Mutating a minibinder against a DUF4890 domain-containing protein

The target is a DUF4890 domain-containing protein from Paludibacter: MKAIKYTIIIVFSLLSNLISAQNKGNSSKVDEMHAQKWQYMVEQSDLSQKEVELIQPVFMEYEKAVWKQHAKNREFFRSARNKDKNVKPNYSELNDCYAEIELIQAQQFKAYHLKLRKLLSPEILYKYYKAEREFKRKLLQDYPGRTGHGERH

The starting binder is: MVESLLEYVRKFRREDDAAARAFLNGIFLYAGVTIADLDRLIASTENSPNYDDEDREFLLSYARRFREALENGEPVEFLFDDE

The predicted pose of the binder on its target:
């Protein structure tokens, strides 16, 4: 069971990198991060083989959309900020942007949730979201000096 | 296994520093980092023996700037371009 899961994940990650050849650099490195996060999610949520197959495309679509939206948000803030320090920013646009970003993020997550809840039992979905929160926390931890051997979960 | 921020910084800095800052900004916003999180990250990064000084200082400089913004109530969404 675990060996089959990791084989499928490895193959998908390799295919994803090949498909992304035109968008070199940042796109390739972000694809690696998504692949590593997916491996963490599968292991920590105890997803079955069937669940892995059903959820992986939904996960990848969501994570890529979120990361792409982050880049759009940064460019919007850059455009609304004036390079001349003596010129005030357009505060109306900045305020509207803050509100719009919150709405877009909520809409993206709600759409993701609605797809996941059709495919996962409530108990597994709860574990899945717990694994999500744990991944975010672990990403901020010191490594490899402290946790190089800490994979003993 | 979850790779550390310092590993990602090293990977992105091979391309350019602006890409690395954009990545750090995205991760910090994504994770909803707090001042307490940043204090722990700064302390552990300062003492990490496994990274060269340039990558370490890059991460520390950004984390300290982000911490300052949170402490002062400054918008953190603007912390992606230091020009």
């Amino acid at each position: 069971m675990k060996a089959i899961k990791y084989t499928i994940i490895i193959v998908f990650s390799l295919l994803s990198n090949l498909i992304s050849a035109q968008n070199k650099g940042n796109s390739s490195k972000v694809d690696e991060m998504h692949a590593q996060k997916w491996q963490y999610m599968v292991e920590q949520s105890d997803l079955s083989q069937k669940e892995v197959e059903l959820i992986q495309p939904v996960f990848m679509e969501y994570e890529k959309a979120v990361w792409k939206q982050h880049a759009k948000n940064r460019e919007f803030f850059r455009s609304a900020r004036n390079k001349d320090k003596n010129v005030k920013p357009n505060y109306s646009e900045l305020n509207d942007c803050y509100a719009e970003i919150e709405l877009i993020q909520a809409q993206q997550f709600k759409a993701y949730h609605l797809k996941l809840r059709k495919l996962l039992s409530p108990e597994i979905l709860y574990k899945y979201y717990k694994a999500e929160r744990e991944f975010k926390r672990k990403l901020l931890q010191d490594y490899p000096g402290r946790t190089g051997h800490g994979e003993r979960h | 296994m979850v790779e550390s921020l310092l590993e990602y910084v090293r990977k992105f800095r091979r391309e350019d520093d602006a890409a690395a800052r954009a990545f750090l900004n995205g991760i910090f916003l994504y994770a909803g980092v707090t001042i307490a999180d940043l204090d722990r990250l700064i302390a552990s990064t300062e003492n990490s023996p496994n990274y060269d000084d340039e990558d370490r200082e890059f991460l520390l400089s950004y984390a300290r700037r982000f911490r300052e913004a949170l402490e002062n109530g400054e918008p953190v969404e603007f912390l992606f371009d230091d020009e």

Every structure and every effect on binding described here is a computational prediction, not a measurement.

1. The first variant applies E7L+F23N to the starting binder. E7, in helix 1, has no steady partner, while F23, in helix 2, rests against target M33 and W67. In predicted binding, the pair makes the binder inferior to the start, which remains the running best. The variant cannot be placed on the target with confidence. Losing an aromatic ring beside two hydrophobic residues is the likelier cause, although E7L may contribute.

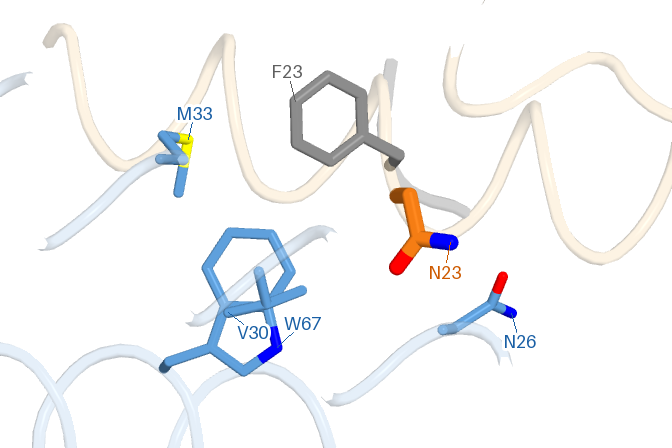
F23N beside target V30, M33 and W67, with the old side chain gray, the new one orange and target residues blue. Dashes in these pictures mark polar contacts in a single prediction; the text goes by what most predictions agree on, which may be fewer bonds.

2. A31G removes a helix 2 methyl group that only grazes target K136 and L140. When introduced into this binder, it has essentially no predicted effect on binding and is not kept. The pose shifts, leaving G31 in faint contact with target V11, and contacts are both gained and lost elsewhere. Alanine apparently contributes little here.

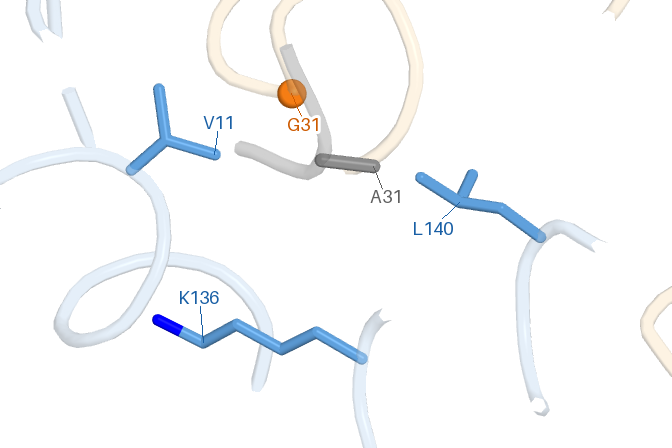
A31G with target V11, K136 and L140.

3. Y8W enlarges a helix 1 ring that lies against target M33 and L139 and hydrogen-bonds to target Q36. With Y8W applied, predicted binding is enhanced, and the variant becomes the running best. W8 spreads over target E32, M33 and Q36. Broader coverage of this target helix seems to outweigh the lost hydrogen bond.

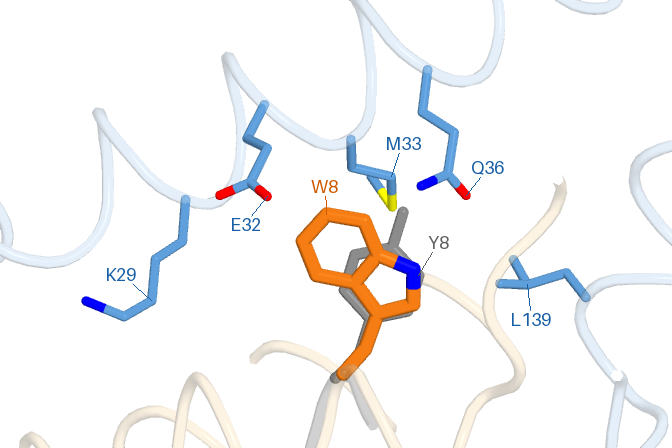
Y8W among target E32, M33, Q36 and L139.

4. R40Y replaces a helix 3 arginine that has no lasting target contact. The mutation is expected to leave the binder binding about as tightly, and it is set aside. Y40 touches target Q141 and hydrogen-bonds to target R146, while binder E15 loses touch with target N26. New contacts with this target loop evidently need not bring a net gain.

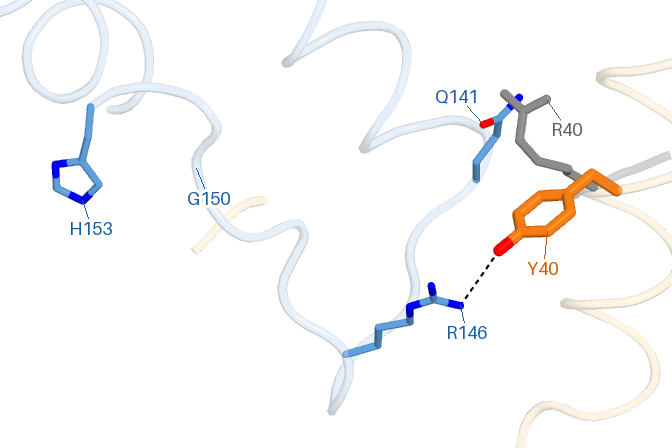
R40Y near target Q141 and R146.

5. M1S+D81N alters both ends of the binder. M1 brushes target Q36 and E43, and D81 forms a salt bridge with target R78. In computed binding, the variant is far inferior to the running best and is dropped. No reliable pose emerges. Neutralizing the partner of target R78 is a plausible cause, but the two mutations are not tested apart.

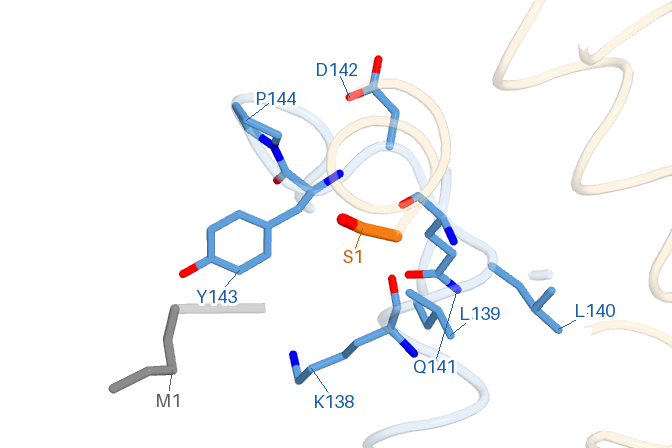
M1S, overlaid on the earlier pose, near target K138 through P144.

6. L5D+F12L changes helix 1, where L5 meets target L139 through both packing and a backbone hydrogen bond, and F12 lies on target K29 and V30. Together the mutations severely impair predicted binding and are discarded. The binder finds no well-defined placement. A carboxylate beside the target's leucine is probably costly, and the loss of the F12 ring may add to the damage.

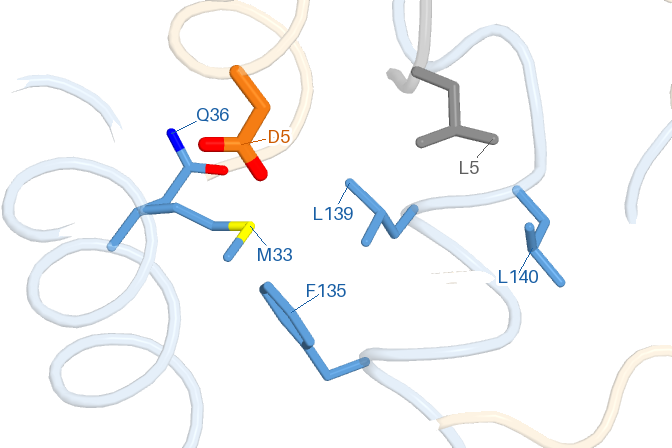
L5D, overlaid on the earlier pose, with target F135, L139 and L140.

7. E15R+Y30L+R40Q spans three helices. E15 touches target N26 and pairs with target K29, whereas R40 has no steady partner. Y30 hydrogen-bonds to target K37, E63 and E132 and leans on target V66 and K136. With all three applied, modelled binding is roughly maintained, and the running best stands. In a shifted pose, R15 bonds to the backbone of target A21, L30 meets target V66 and W67, and Q40 skims target Q141. Nonpolar packing may offset the lost polar contacts.

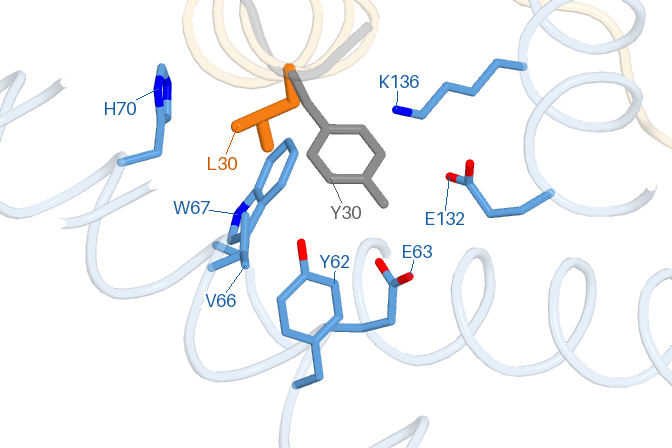
Y30L among target E63, V66, W67, E132 and K136.

8. L29Q+Y30H+E77D replaces the same tyrosine, its helix 2 neighbour L29, which grazes target H70, and loop residue E77, which lies on target F77 and Y98. The set is predicted to leave the binder binding more tightly and is carried forward. The pose moves, with Q29 against target H70 and D77 against target N73 and F77. H30 touches target Y62 and V66, keeps the hydrogen bond to target E63 and bonds through its backbone to target K136. Helix 2 may sit better, though no single mutation can be credited.

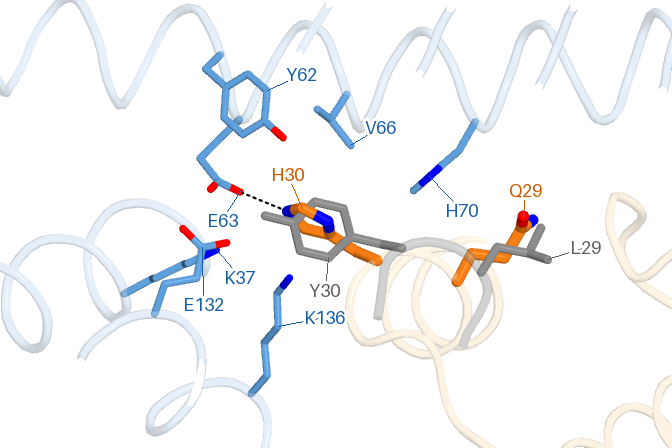
Y30H and L29Q with target Y62, E63, V66, H70 and K136.

9. W8Y+D77E restores two starting residues. W8 covers target E32, M33 and Q36, and D77 contacts target N73 and F77. In predicted binding, the reversal makes the binder far inferior to the running best, so it is not adopted. No trustworthy pose results. The direction agrees with the advantage of tryptophan in variant 3, but the contacts do not explain the size of the loss.

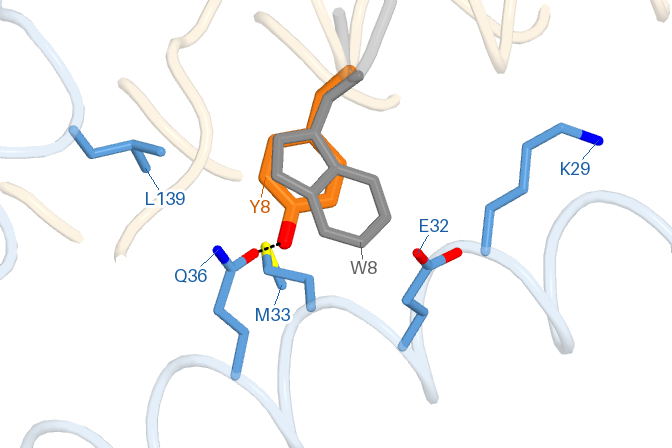
W8Y beside target E32, M33 and Q36.

10. F12E+V33F puts an acid where F12 meets target K29 and V30, and a ring where loop residue V33 meets target L140. When introduced into this binder, the pair greatly impairs computed binding and is rejected. The complex has no dependable arrangement. Lost hydrophobic surface at position 12, crowding at position 33, or both could be responsible.

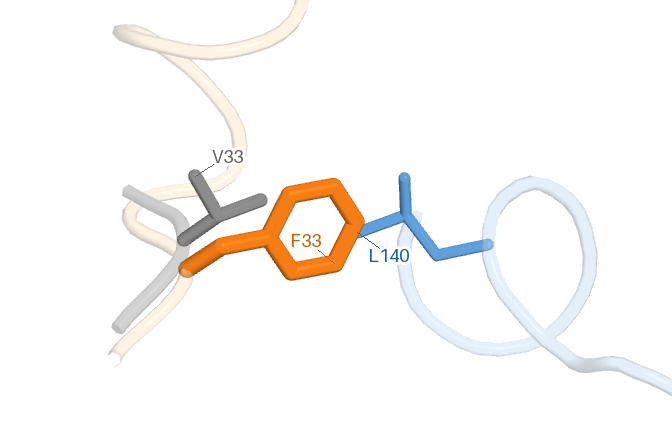
V33F, overlaid on the earlier pose, beside target L140.

11. F12M+F23Y+L41A changes three hydrophobic residues. F12 contacts target K29 and V30, F23 contacts target M33 and W67, and L41, in helix 3, just reaches target L140. With these applied, predicted binding is sharply reduced, and the running best is unchanged. The pose is uncertain and the cause cannot be isolated, although a hydroxyl at position 23 may suit its nonpolar neighbours poorly.

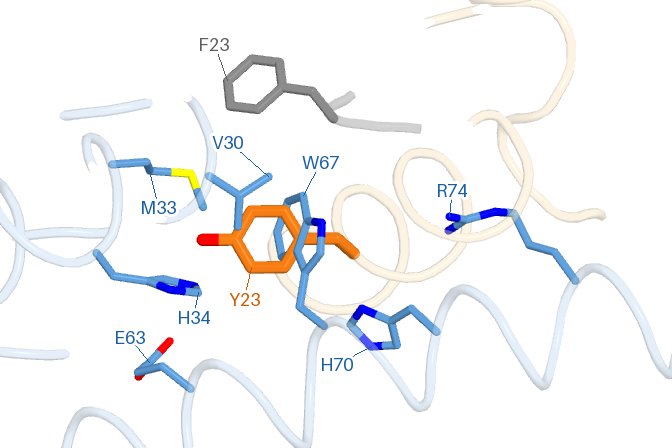
F23Y, overlaid on the earlier pose, near target V30, M33 and W67.

12. A19D+A31F replaces two helix 2 alanines. A19 has no regular contact, and A31 touches target K136. The pair is expected to leave the binder binding more tightly and joins the running best. D19 hydrogen-bonds to target N26, while F31 lies against target K37, F135 and K136, with a backbone hydrogen bond to the last. Some packing on target M33 and L140 is lost elsewhere. The ring plausibly fills space that neither alanine nor glycine can, though D19 may also help.

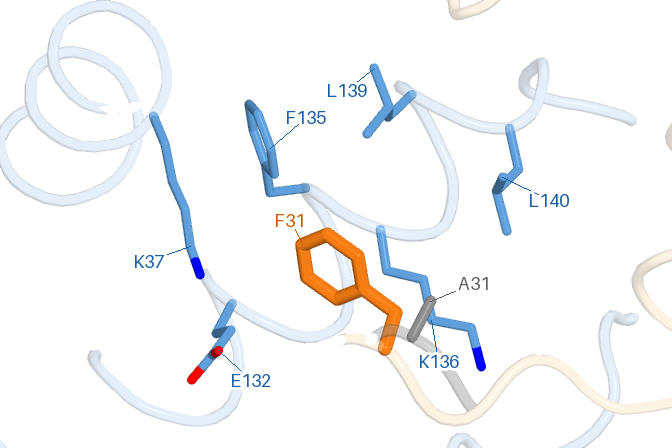
A31F among target K37, F135 and K136.

13. L41N+F78T makes two nonpolar positions polar. L41 now rests on target L140, and F78, in the C-terminal loop, on target F77. In modelled binding, this variant is far inferior to the running best and is abandoned. It has no convincing pose. Each mutation takes a hydrophobic partner from a hydrophobic target residue, so either could account for the result.

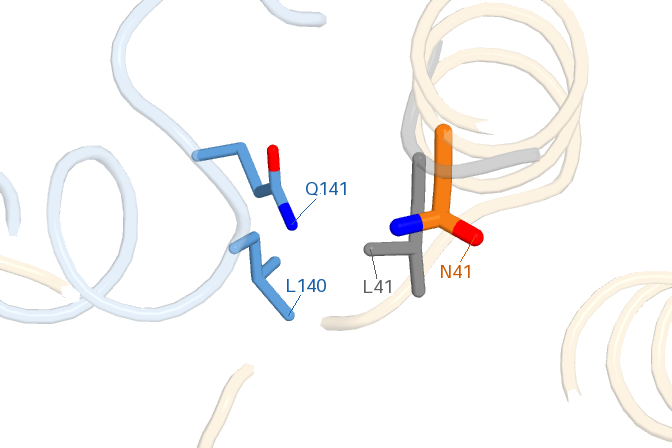
L41N, overlaid on the earlier pose, with target L140 and Q141.

14. A22E+N25L acts on helix 2, where A22 lightly touches target W67 and R74, and N25 hydrogen-bonds to that arginine. Introduced together, the mutations improve predicted binding and are retained. As the pose adjusts, E22 forms salt bridges with target R74 and R78, L25 lies along target R74, and binder Q29 gains hydrogen bonds to target H70 and R74. Charge complementarity with this basic patch is a likely reason, though the share of each mutation is unknown.

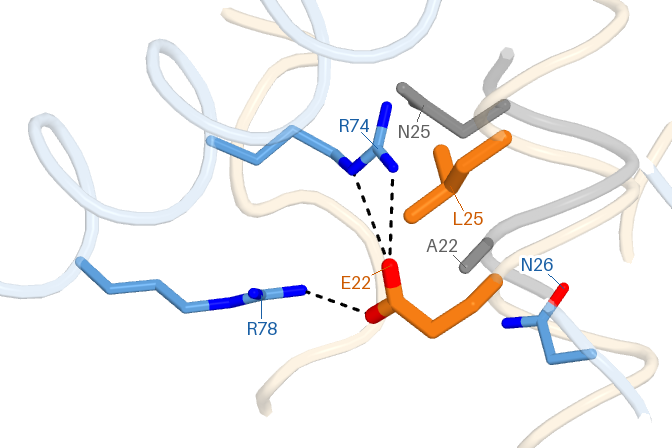
A22E and N25L with target R74 and R78.

15. I27V+L79V shortens two side chains. I27, in helix 2, contacts target W67 and L139, while loop residue L79 has no steady partner. With both applied, computed binding is enhanced, making this the running best. V27 sits on target M33 and W67, and V79 stays out of contact. Binder F23 gains target V30 and M33, and binder F31 also reaches M33. The smaller residue at 27 may let these rings settle closer, but an indirect effect of L79V is possible.

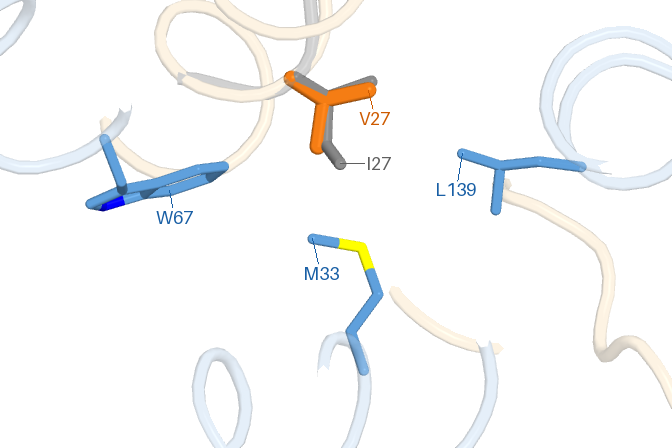
I27V beside target M33, W67 and L139.

16. E7R+D37A removes two acids. E7 still lacks a steady contact, whereas D37, in helix 3, forms a salt bridge with target K136 and touches target L140. The pair is predicted to leave the binder binding much less tightly and is not kept. Neither new residue engages the target, and in the shifted pose binder L5 and W8 lose target L139 and K29, respectively. The broken salt bridge is the more direct explanation, although E7R is not excluded.

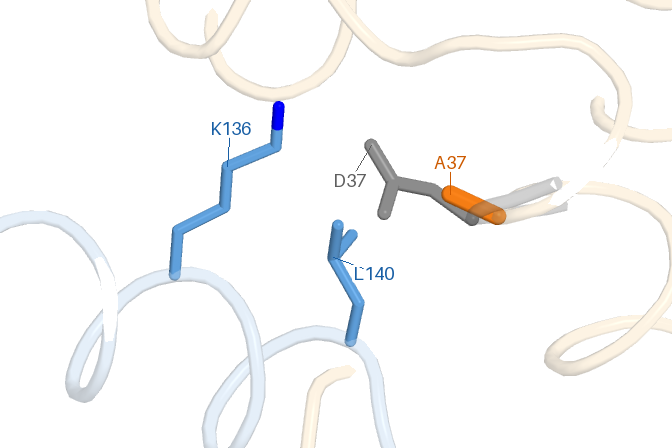
D37A with target K136 and L140.

17. F23M+D37Y replaces that same aspartate along with F23, which now spans target V30, M33 and W67. In expected binding, the variant is far inferior to the running best and is discarded. M23 keeps target M33 and W67 but not V30. Y37 touches target L140 and hydrogen-bonds to its backbone, but the salt bridge is gone. The pose shifts, also parting binder E22 from target R78. Lost charge pairing and reduced packing may both matter.

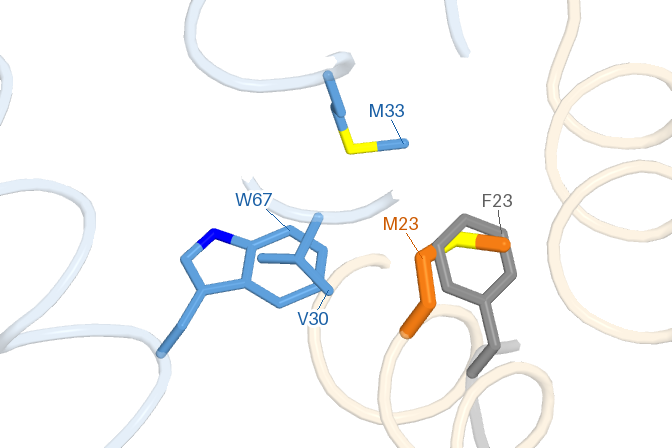
F23M among target V30, M33 and W67.

18. V33L lengthens a loop side chain that again rests on target L140. When introduced into this binder, it impairs predicted binding and is left out. L33 still touches target L140, while binder D81 loses its salt bridge to target R78. Extra bulk may be unwelcome here, consistent with the variant containing V33F, but the local contacts do not explain the loss.

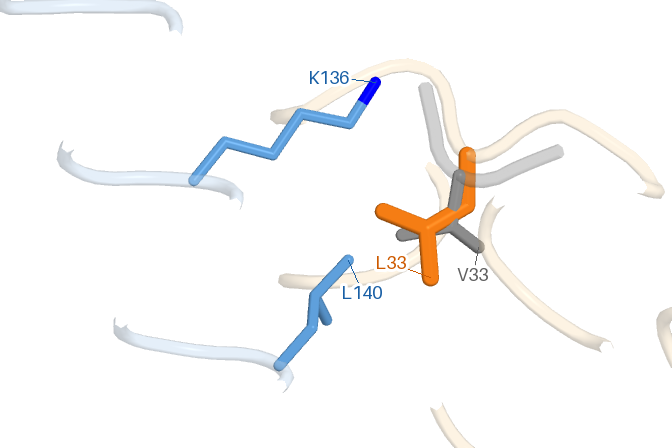
V33L near target K136 and L140.

The overall best is variant 15, which carries Y8W+A19D+A22E+N25L+I27V+L29Q+Y30H+A31F+E77D+L79V. It has a confidently modelled interface and is predicted to bind far better than the start.

Its sequence is: MVESLLEWVRKFRREDDADAREFLLGVFQHFGVTIADLDRLIASTENSPNYDDEDREFLLSYARRFREALENGEPVDFVFDDE

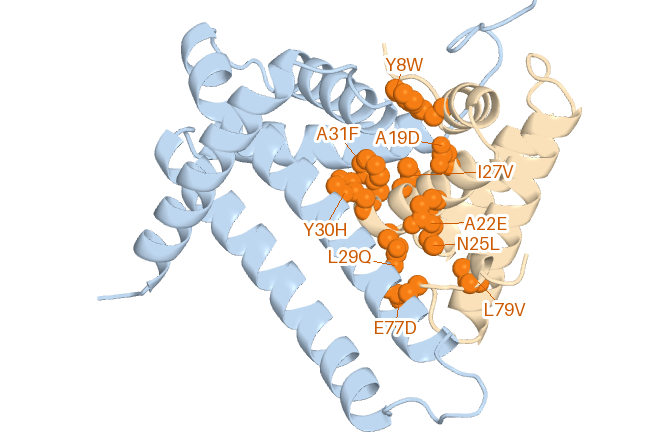
The final complex, with the target pale blue, the binder pale orange and side chains that differ from the start as orange spheres.

Against this target, the predictions favor a hydrophobic cluster around target M33, W67 and L139. The binder supplies it with leucine at 5, tryptophan at 8, phenylalanines at 23 and 31, and a compact valine at 27. Of the retained mutations, only Y8W is tested alone. Further nonpolar contacts appear worth keeping: binder F12 on target K29, binder V33 and L41 on target L140, and binder F78 on target F77.

Around that cluster, the predictions favor acids facing the target's basic residues, with binder E22 opposite R74 and R78, binder D37 opposite K136, and binder D81 opposite R78. Polar side chains at binder 29 and 30 fit near target H70 and E63, although position 30 also accepts leucine in one combination, and position 40 is permissive. The changes to avoid, mostly inferred from combined mutations, are removing the acids at 37 or 81, replacing the rings at 12 or 23, making the hydrophobic contacts polar, and enlarging the valine at 33.